How can a nanobody grip a largely helical surface where nonpolar side chains lie among glutamines and charged residues? This site on bacterial uroporphyrin-III C-methyltransferase asks a binder to cover the greasy groups while leaving polar ones with water or a hydrogen-bond partner. Every structure and outcome here is computed, not measured.

Target: MQIKIERIYTKPIDTDGYRILVDRLWPRGISKINAQLDQWCKEIGPSTELRKWFNHEVPKYPEFKQRYLTELNQNVTLPSFLQLVQEHLKTENVILLFGAKDEKHNQAVVLQEYIQSQS

Starting nanobody: QVQLQESGGGLVQPGGSLRLSCAASGFTVDDYLMSWVRQAPGEGREWVSSIGPGGGRIWYADSVKGRFTIARDNVKNTLYLLMDSLKSDDTAVYYCAKVETGPGGSFEHYWGQGTQVTVSS

Backbone model:
């Protein structure tokens, strides 16, 4: 089964998988009912400090990725998140959801690559 | 009812070894993701190692890979952390944690009291 990435605002909603939001803060303009999440893993998201420093600036993405990977390697939530994703991948796709407008330069992309490298 | 009691800490010289134990009651350790976490003075808690349920996967933080080994004894319902090649940077209070998924998708950690490890010459 595959790890998919989707912006939480994308329509139609992709329901072909276990839907996990990986933003630390709830995205503006969407209710929990309309998001149709299976889980909100907010603790896996980048720190508030890192998110504010990155500020969606594409030239900062390589450094953002390195700093976020460092945060993940120290994060008490990481093993729980990996266990959850790996268990669901046995029987279904997993969809990592994010709110950022840039679909190529965000924490969900970093997480997808990280999970795939753990095979 | 859930209780975790860490032991085995102490004072050790750099390069030394220790084995930490976490005796669990009120639940079966093999049924849960179990973690070791540490906290150095003035710092936040830092994840060290985890072992999944049912002989599941084992994870280590980069800072301890190759030096620490997590293990479980299901007969004694006890979690272990075998620490080799200890450095001064390993000085911390070490906590055992039971991890489970709570309502709303948050992960809940149930902590022990901790055991002090001090690496000093």
């Amino acid at each position: 089964m595959q790890i998919k990435i989707e912006r939480i605002y994308t329509k139609p909603i992709d329901t072909d998988g276990y839907r996990i939001l990986v933003d630390r803060l709830w995205p503006r303009g969407i209710s929990k009912i309309n998001a149709q999440l299976d889980q909100w893993c907010k603790e896996i998201g980048p720190s508030t400090e890192l998110r504010k420093w990155f500020n969606h600036e594409v030239p900062k993405y390589p450094e953002f990725k390195q700093r976020y990977l460092t945060e993940l390697n120290q994060n008490v939530t990481l093993p729980s998140f990996l266990q959850l994703v790996q268990e669901h991948l046995k029987t279904e796709n997993v969809i990592l959801l994010f709110g950022a407008k840039d679909e190529k330069h965000n924490q969900a992309v970093v997480l997808q690559e990280y999970i795939q490298s753990q095979s | 009812q859930v209780q975790l009691q860490e032991s085995g800490g102490g004072l050790v010289q750099p390069g030394g070894s220790l084995r930490l134990s976490c005796a669990a009651s009120g639940f079966t350790v093999d049924d849960y993701l179990m973690s070791w976490v540490r906290q150095a003075p003035g710092e936040g808690r830092e994840w060290v190692s985890s072992i999944g349920p049912g002989g599941g996967r084992i994870w280590y933080a980069d800072s301890v890979k190759g030096r620490f080994t997590i293990a479980r004894d299901n007969v004694k319902n006890t979690l272990y952390l075998l620490m080799d090649s200890l450095k001064s940077d390993d000085t911390a209070v070490y906590y055992c944690a039971k991890v489970e998924t709570g309502p709303g998708g948050s992960f809940e950690h149930y902590w022990g009291q901790g055991t002090q490890v001090t690496v000093s010459s």

Numbering is sequential along each chain, not by an antibody scheme. Swaps are always in the binder, and each design is compared with the baseline, the best design so far.

## Design 1

Binder Phe107, in CDR3, rests against target Cys41, Thr77, Ser80 and Phe81, while Gly52 and Thr101 graze target Gln83 and Gln39, respectively. What do G52N, T101V and F107M do together?

They are predicted to be strongly deleterious, leaving no reliable binding pose. Flexible methionine may replace a flat ring poorly, though any of the swaps could contribute.

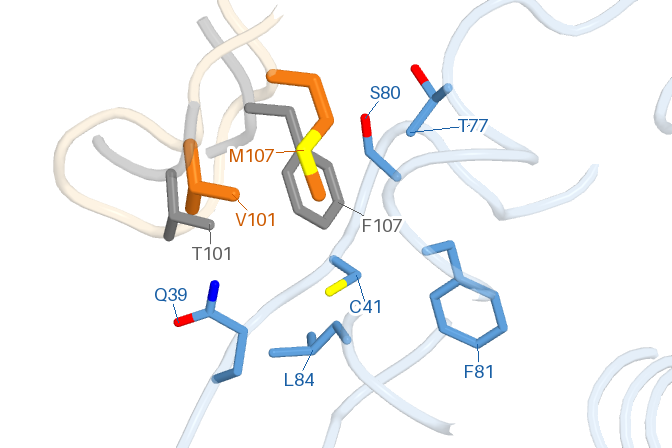
F107M and T101V near target Gln39, Cys41 and Phe81, with old side chains gray, new ones orange and target residues blue. In every panel, a dashed line is a polar contact in that particular model; the text goes by what most predictions agree on, which may be fewer bonds.

## Design 2

Binder Val99 brushes target Ser80, and Gly105 makes a backbone hydrogen bond to target Gln39. How do V99Q and G105L fare with F107H, which changes the ring beside target Phe81?

The design is far inferior by the score and cannot be placed confidently. Histidine may be too polar there, but its effect is not isolated.

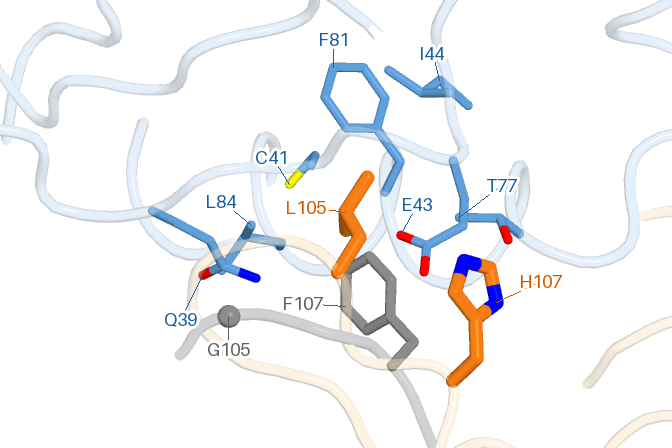
F107H and G105L overlaid on the baseline pose, near target Gln39, Cys41 and Phe81.

## Design 3

Binder Ser106 only skims target Glu43, while Phe107 covers the patch around target Cys41. What follows from S106G and F107S?

The pair is computed to be unfavorable. No dependable pose emerges, plausibly because serine covers little nonpolar surface and glycine loosens the loop.

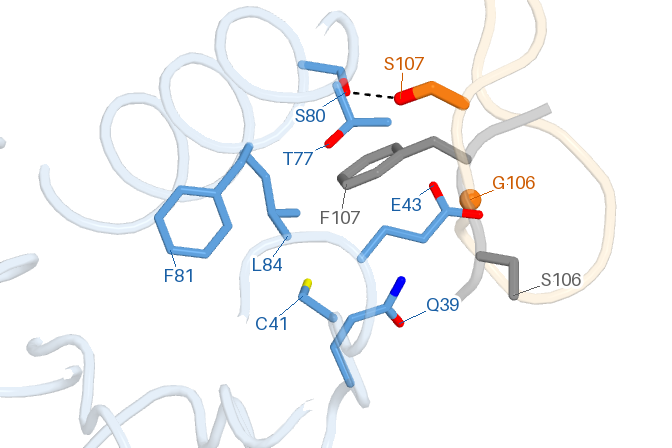
F107S and S106G near target Cys41, Glu43 and Phe81.

## Design 4

V99Y and G105H add rings where the binder grazes target Ser80 and hydrogen-bonds to target Gln39. What is the effect?

The swaps are expected to reduce affinity sharply, and the binding geometry becomes uncertain. Tyrosine may be too bulky for valine's place at the base of CDR3.

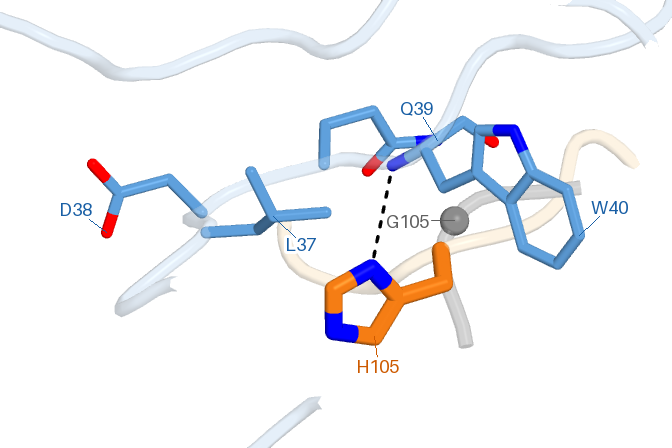
G105H beside target Leu37, Asp38, Gln39 and Trp40.

## Design 5

Binder Ser50 lies against target Pro79, while Pro53 and Ser106 lightly touch target Gln83 and Glu43. What happens with S50L, P53N and S106K?

This combination is predicted to be damaging, with no trustworthy pose. Leucine could crowd target Pro79, or losing proline could relax CDR2.

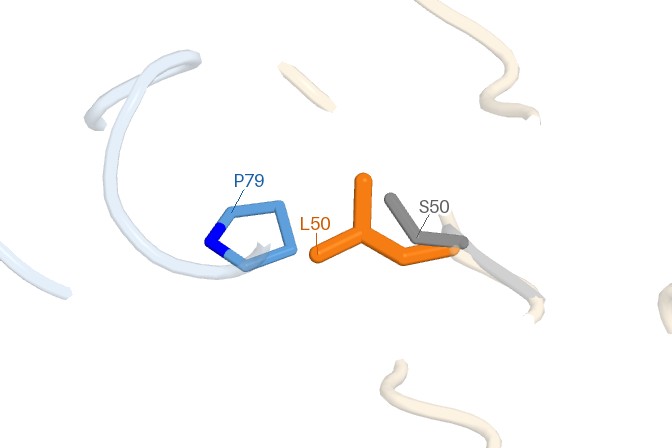
S50L overlaid on the baseline pose beside target Pro79.

## Design 6

T101D and G105D put acids at positions bordering target Gln39, and F107A trims the side chain meeting target Phe81. How does this compare?

It is far inferior by the score, and no convincing complex forms. Lost ring packing and the cost of burying charge are both possible causes.

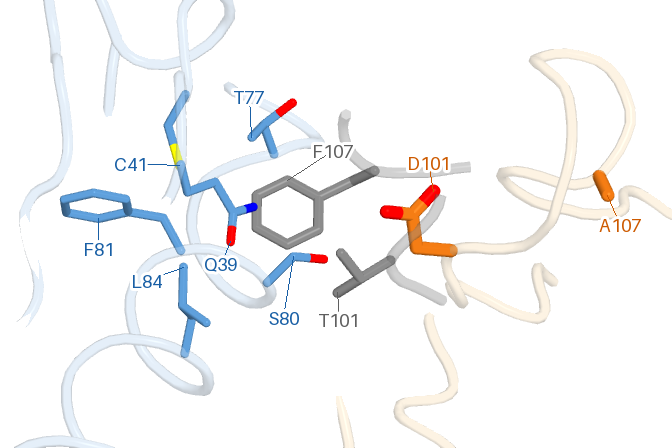
F107A and T101D overlaid on the baseline pose, near target Gln39, Cys41 and Phe81.

## Design 7

Binder Leu33 contacts target Pro79 and Ser80, and Gly104 brushes target Trp40. What comes of L33I and G104F, with F107W enlarging the ring beside target Phe81?

The set is computed to be unfavorable and yields no clear pose. All the new residues are hydrophobic, which suggests that shape matters too.

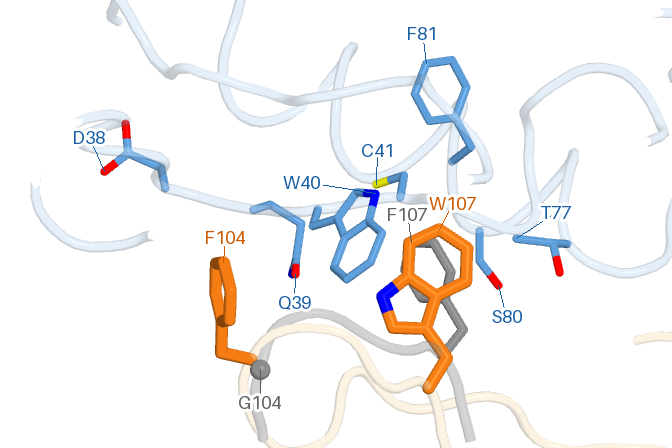
F107W and G104F near target Trp40, Cys41 and Phe81.

## Design 8

Binder Arg57 leans on target Gln86 and hydrogen-bonds to it and to the backbone of target Gln118. Gly105 bonds to target Gln39. What do R57S and G105H bring?

They are predicted to be beneficial, and this design becomes the baseline. In a shifted pose, Ser57 hydrogen-bonds to target Glu87 and Lys90. His105 keeps the Gln39 bond and pairs backbones with target Trp40.

Binder Ser50 and Gly102 gain bonds to target Gln83 and Gln39, while some packing on target Pro79 and Leu82 disappears. The new polar network may outweigh that loss, but neither swap can be credited alone.

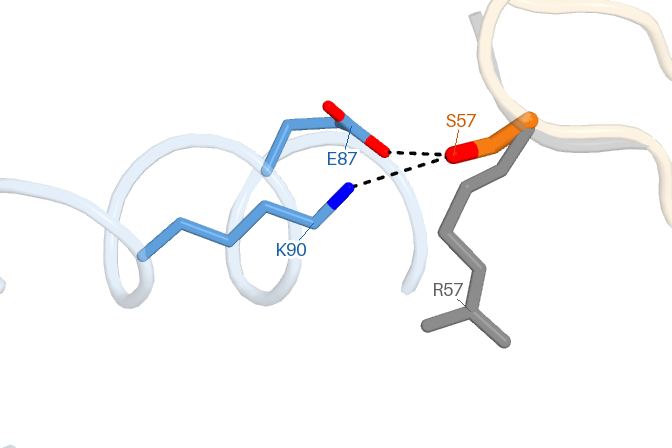
R57S near target Glu87 and Lys90, with the old binder overlaid on the new pose.

## Design 9

Binder Leu33 now meets target Ser80 and Gln83, and Thr101 skims target Gln39 and Leu84. How do L33I and T101I fare?

They are predicted to be highly damaging, leaving the pose unresolved. Isoleucine branches closer to the backbone than leucine and may fit position 33 poorly, though T101I could also be responsible.

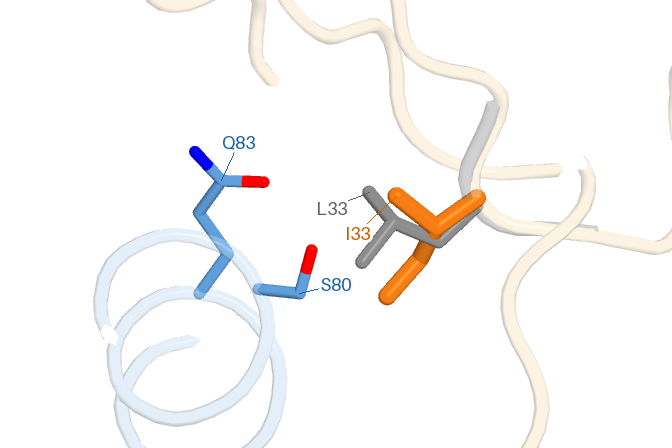
L33I overlaid on the baseline pose, near target Ser80 and Gln83.

## Design 10

Binder Pro103 makes only glancing contact with target Leu37 and Asp38. What does P103N do alone?

It is expected to reduce affinity, and no reliable pose remains. Such faint contacts hardly explain this; proline's ring may instead hold CDR3 in shape.

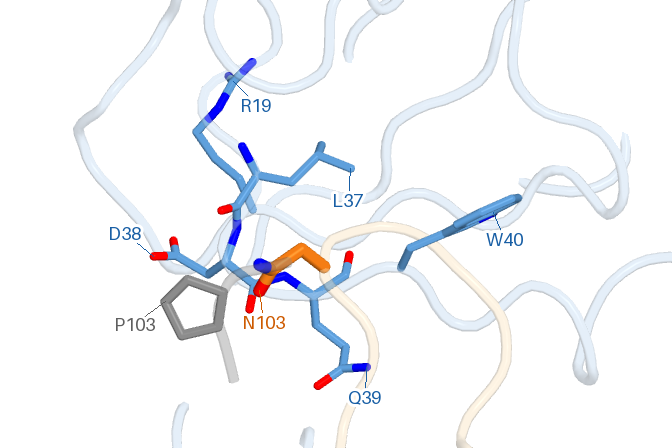
P103N overlaid on the baseline pose, near target Leu37 and Asp38.

## Design 11

Binder Phe107 now nestles among target Gln39, Cys41, Thr77, Ser80, Phe81 and Leu84, pairing backbones with target Trp40. What is the effect of F107N?

The swap is predicted to be severely deleterious, with no credible placement. This isolates position 107: a small polar amide probably cannot replace the phenyl ring's nonpolar packing.

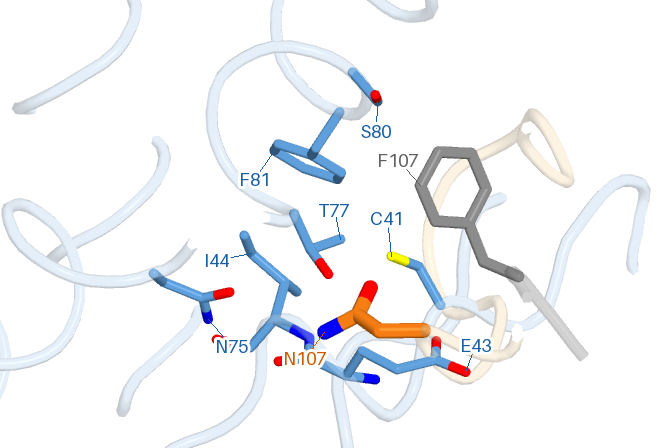
F107N overlaid on the baseline pose, near target Cys41, Thr77, Ser80 and Phe81.

## Design 12

P103M puts a long nonpolar side chain where proline grazes target Leu37 and Asp38. How does it compare?

It is computed to be strongly unfavorable, and the pose is again uncertain. With both polar and nonpolar replacements losing, proline's backbone constraint seems the likely asset.

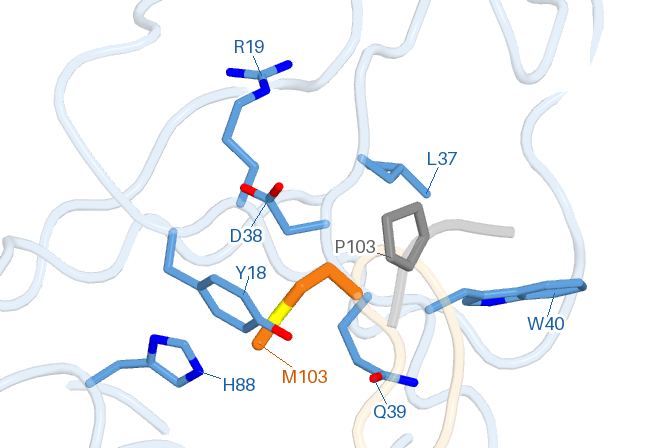
P103M overlaid on the baseline pose, near target Leu37, Asp38 and Trp40.

## Design 13

Binder His109 sits against target Thr77 and hydrogen-bonds to target Ser80. What follows from H109F?

This design is far superior by the score and becomes the baseline. The pose shifts, and Phe109 settles on target Val76. Binder Leu33 regains target Pro79, while framework Glu46 contacts target Gln74 and framework Trp47 bonds to that residue's backbone.

The bonds from binder Ser50 to target Gln83 and from Ser57 to target Glu87 and Lys90 are lost. A nonpolar ring against valine, with better framework seating, probably more than compensates.

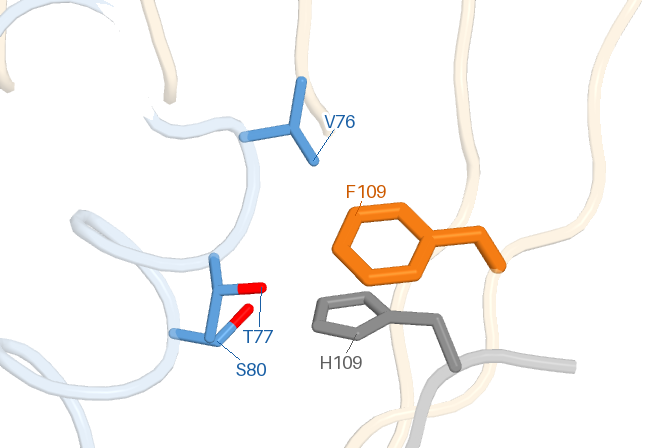
H109F near target Val76, Thr77 and Ser80.

## Design 14

Binder Gly56 has no steady partner, Ser57 now bonds to target Gln86, and Gly104 brushes target Gln39 and Trp40. What do G56D, S57R and G104L do?

They are predicted to be advantageous, and all are carried forward. Arg57 hydrogen-bonds to target Gln83 and Gln86 and forms a salt bridge with Glu87, despite the like charge of nearby target Lys90. Leu104 lies against target Leu37 and Gln39, binder Ser106 gains a bond to target Glu43, and Asp56 finds no lasting contact. Arginine's reach may suit this pose, though the swaps are not separated here.

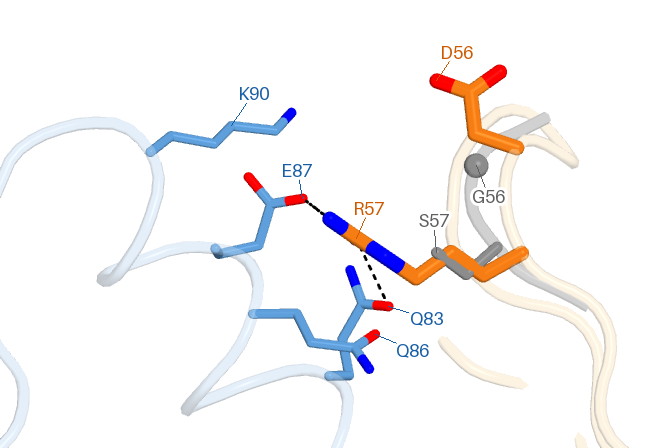
S57R and G56D with target Gln83, Gln86, Glu87 and Lys90.

## Design 15

Binder Leu33 contacts target Pro79 and Ser80, Pro53 grazes target Gln83, and Ser106 bonds to target Glu43. How do L33F, P53R and S106G fare?

They are expected to reduce affinity greatly, and no firm pose results. Glycine lacks serine's hydrogen-bonding hydroxyl, and the larger residues may crowd the target helix.

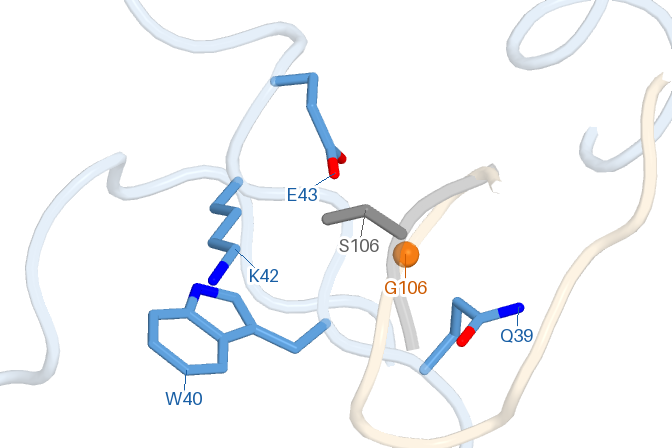
S106G near target Gln39, Trp40, Lys42 and Glu43.

## Design 16

Binder Arg57 engages target Gln83, Gln86 and Glu87 but lies close to positive Lys90. What does R57T do?

The design is inferior by the score. Thr57 scarcely reaches target Gln86, and binder Leu104 loses target Leu37. In this pose, arginine's bonds and salt bridge apparently outweigh the repulsion.

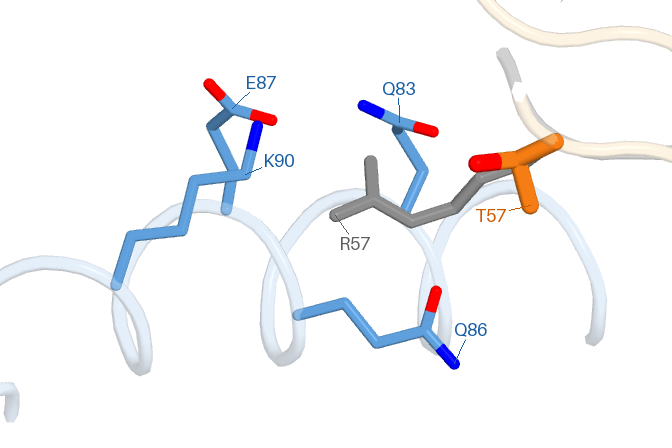
R57T near target Gln83, Gln86, Glu87 and Lys90.

## Design 17

Binder Leu104 rests on target Leu37 and Gln39, and His105 bonds to that glutamine through its backbone. What happens with L104G and H105G?

The pair is predicted to be neutral, so the baseline stays. Gly104 merely brushes target Trp40, but Gly105 keeps the Gln39 bond. This stretch seems to work mainly through its backbone.

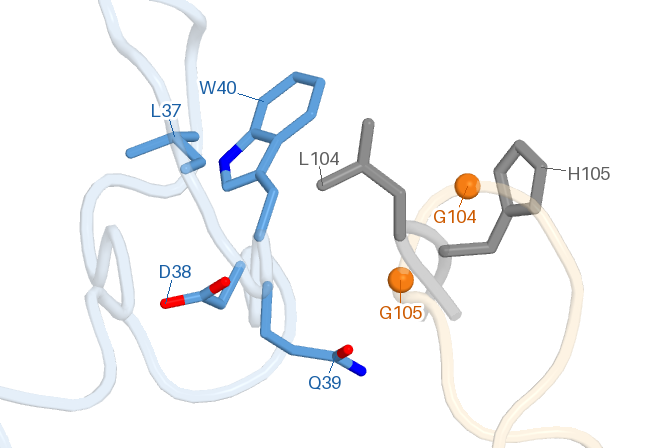
L104G and H105G near target Leu37, Asp38, Gln39 and Trp40.

## What the predictions favor

Design 14 is the best overall, far superior to the start by the score, with a confidently modelled interface. It carries G56D, G104L, G105H and H109F, with Arg57 restored.

Final nanobody: QVQLQESGGGLVQPGGSLRLSCAASGFTVDDYLMSWVRQAPGEGREWVSSIGPGGDRIWYADSVKGRFTIARDNVKNTLYLLMDSLKSDDTAVYYCAKVETGPLHSFEFYWGQGTQVTVSS

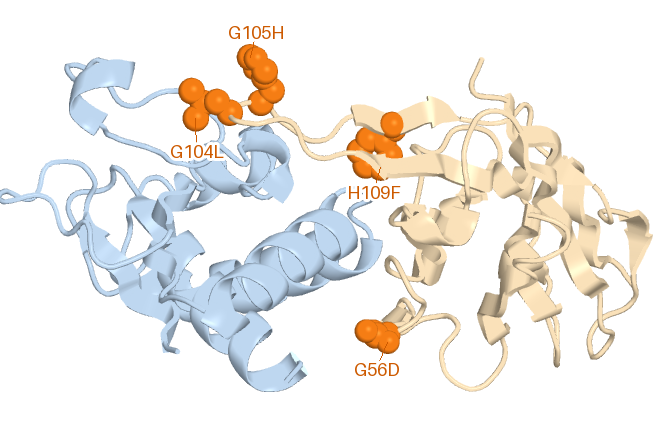
The final complex, with target pale blue, binder pale orange and side chains that differ from the start as orange spheres.

The predictions favor a nonpolar center: binder Phe107 against target Cys41, Thr77, Ser80, Phe81 and Leu84, and Phe109 against target Val76. Binder Leu33, Val37, Trp47 and Trp59 extend the cover over target Val76, Pro79 and Leu82, though the last three are untested.

At the polar edge, the final pose favors a long, positive Arg57 reaching target Gln83, Gln86 and Glu87. In CDR3, the predictions favor keeping Pro103, probably for loop shape, while the side chains at 104 and 105 appear jointly dispensable.

They disfavor a small polar residue at 107, replacing Pro103, and threonine at 57. Other replacements at 107, and swaps at 33, 50, 52, 53, 99, 101 and 106, appear only in losing combinations, so their individual costs remain uncertain.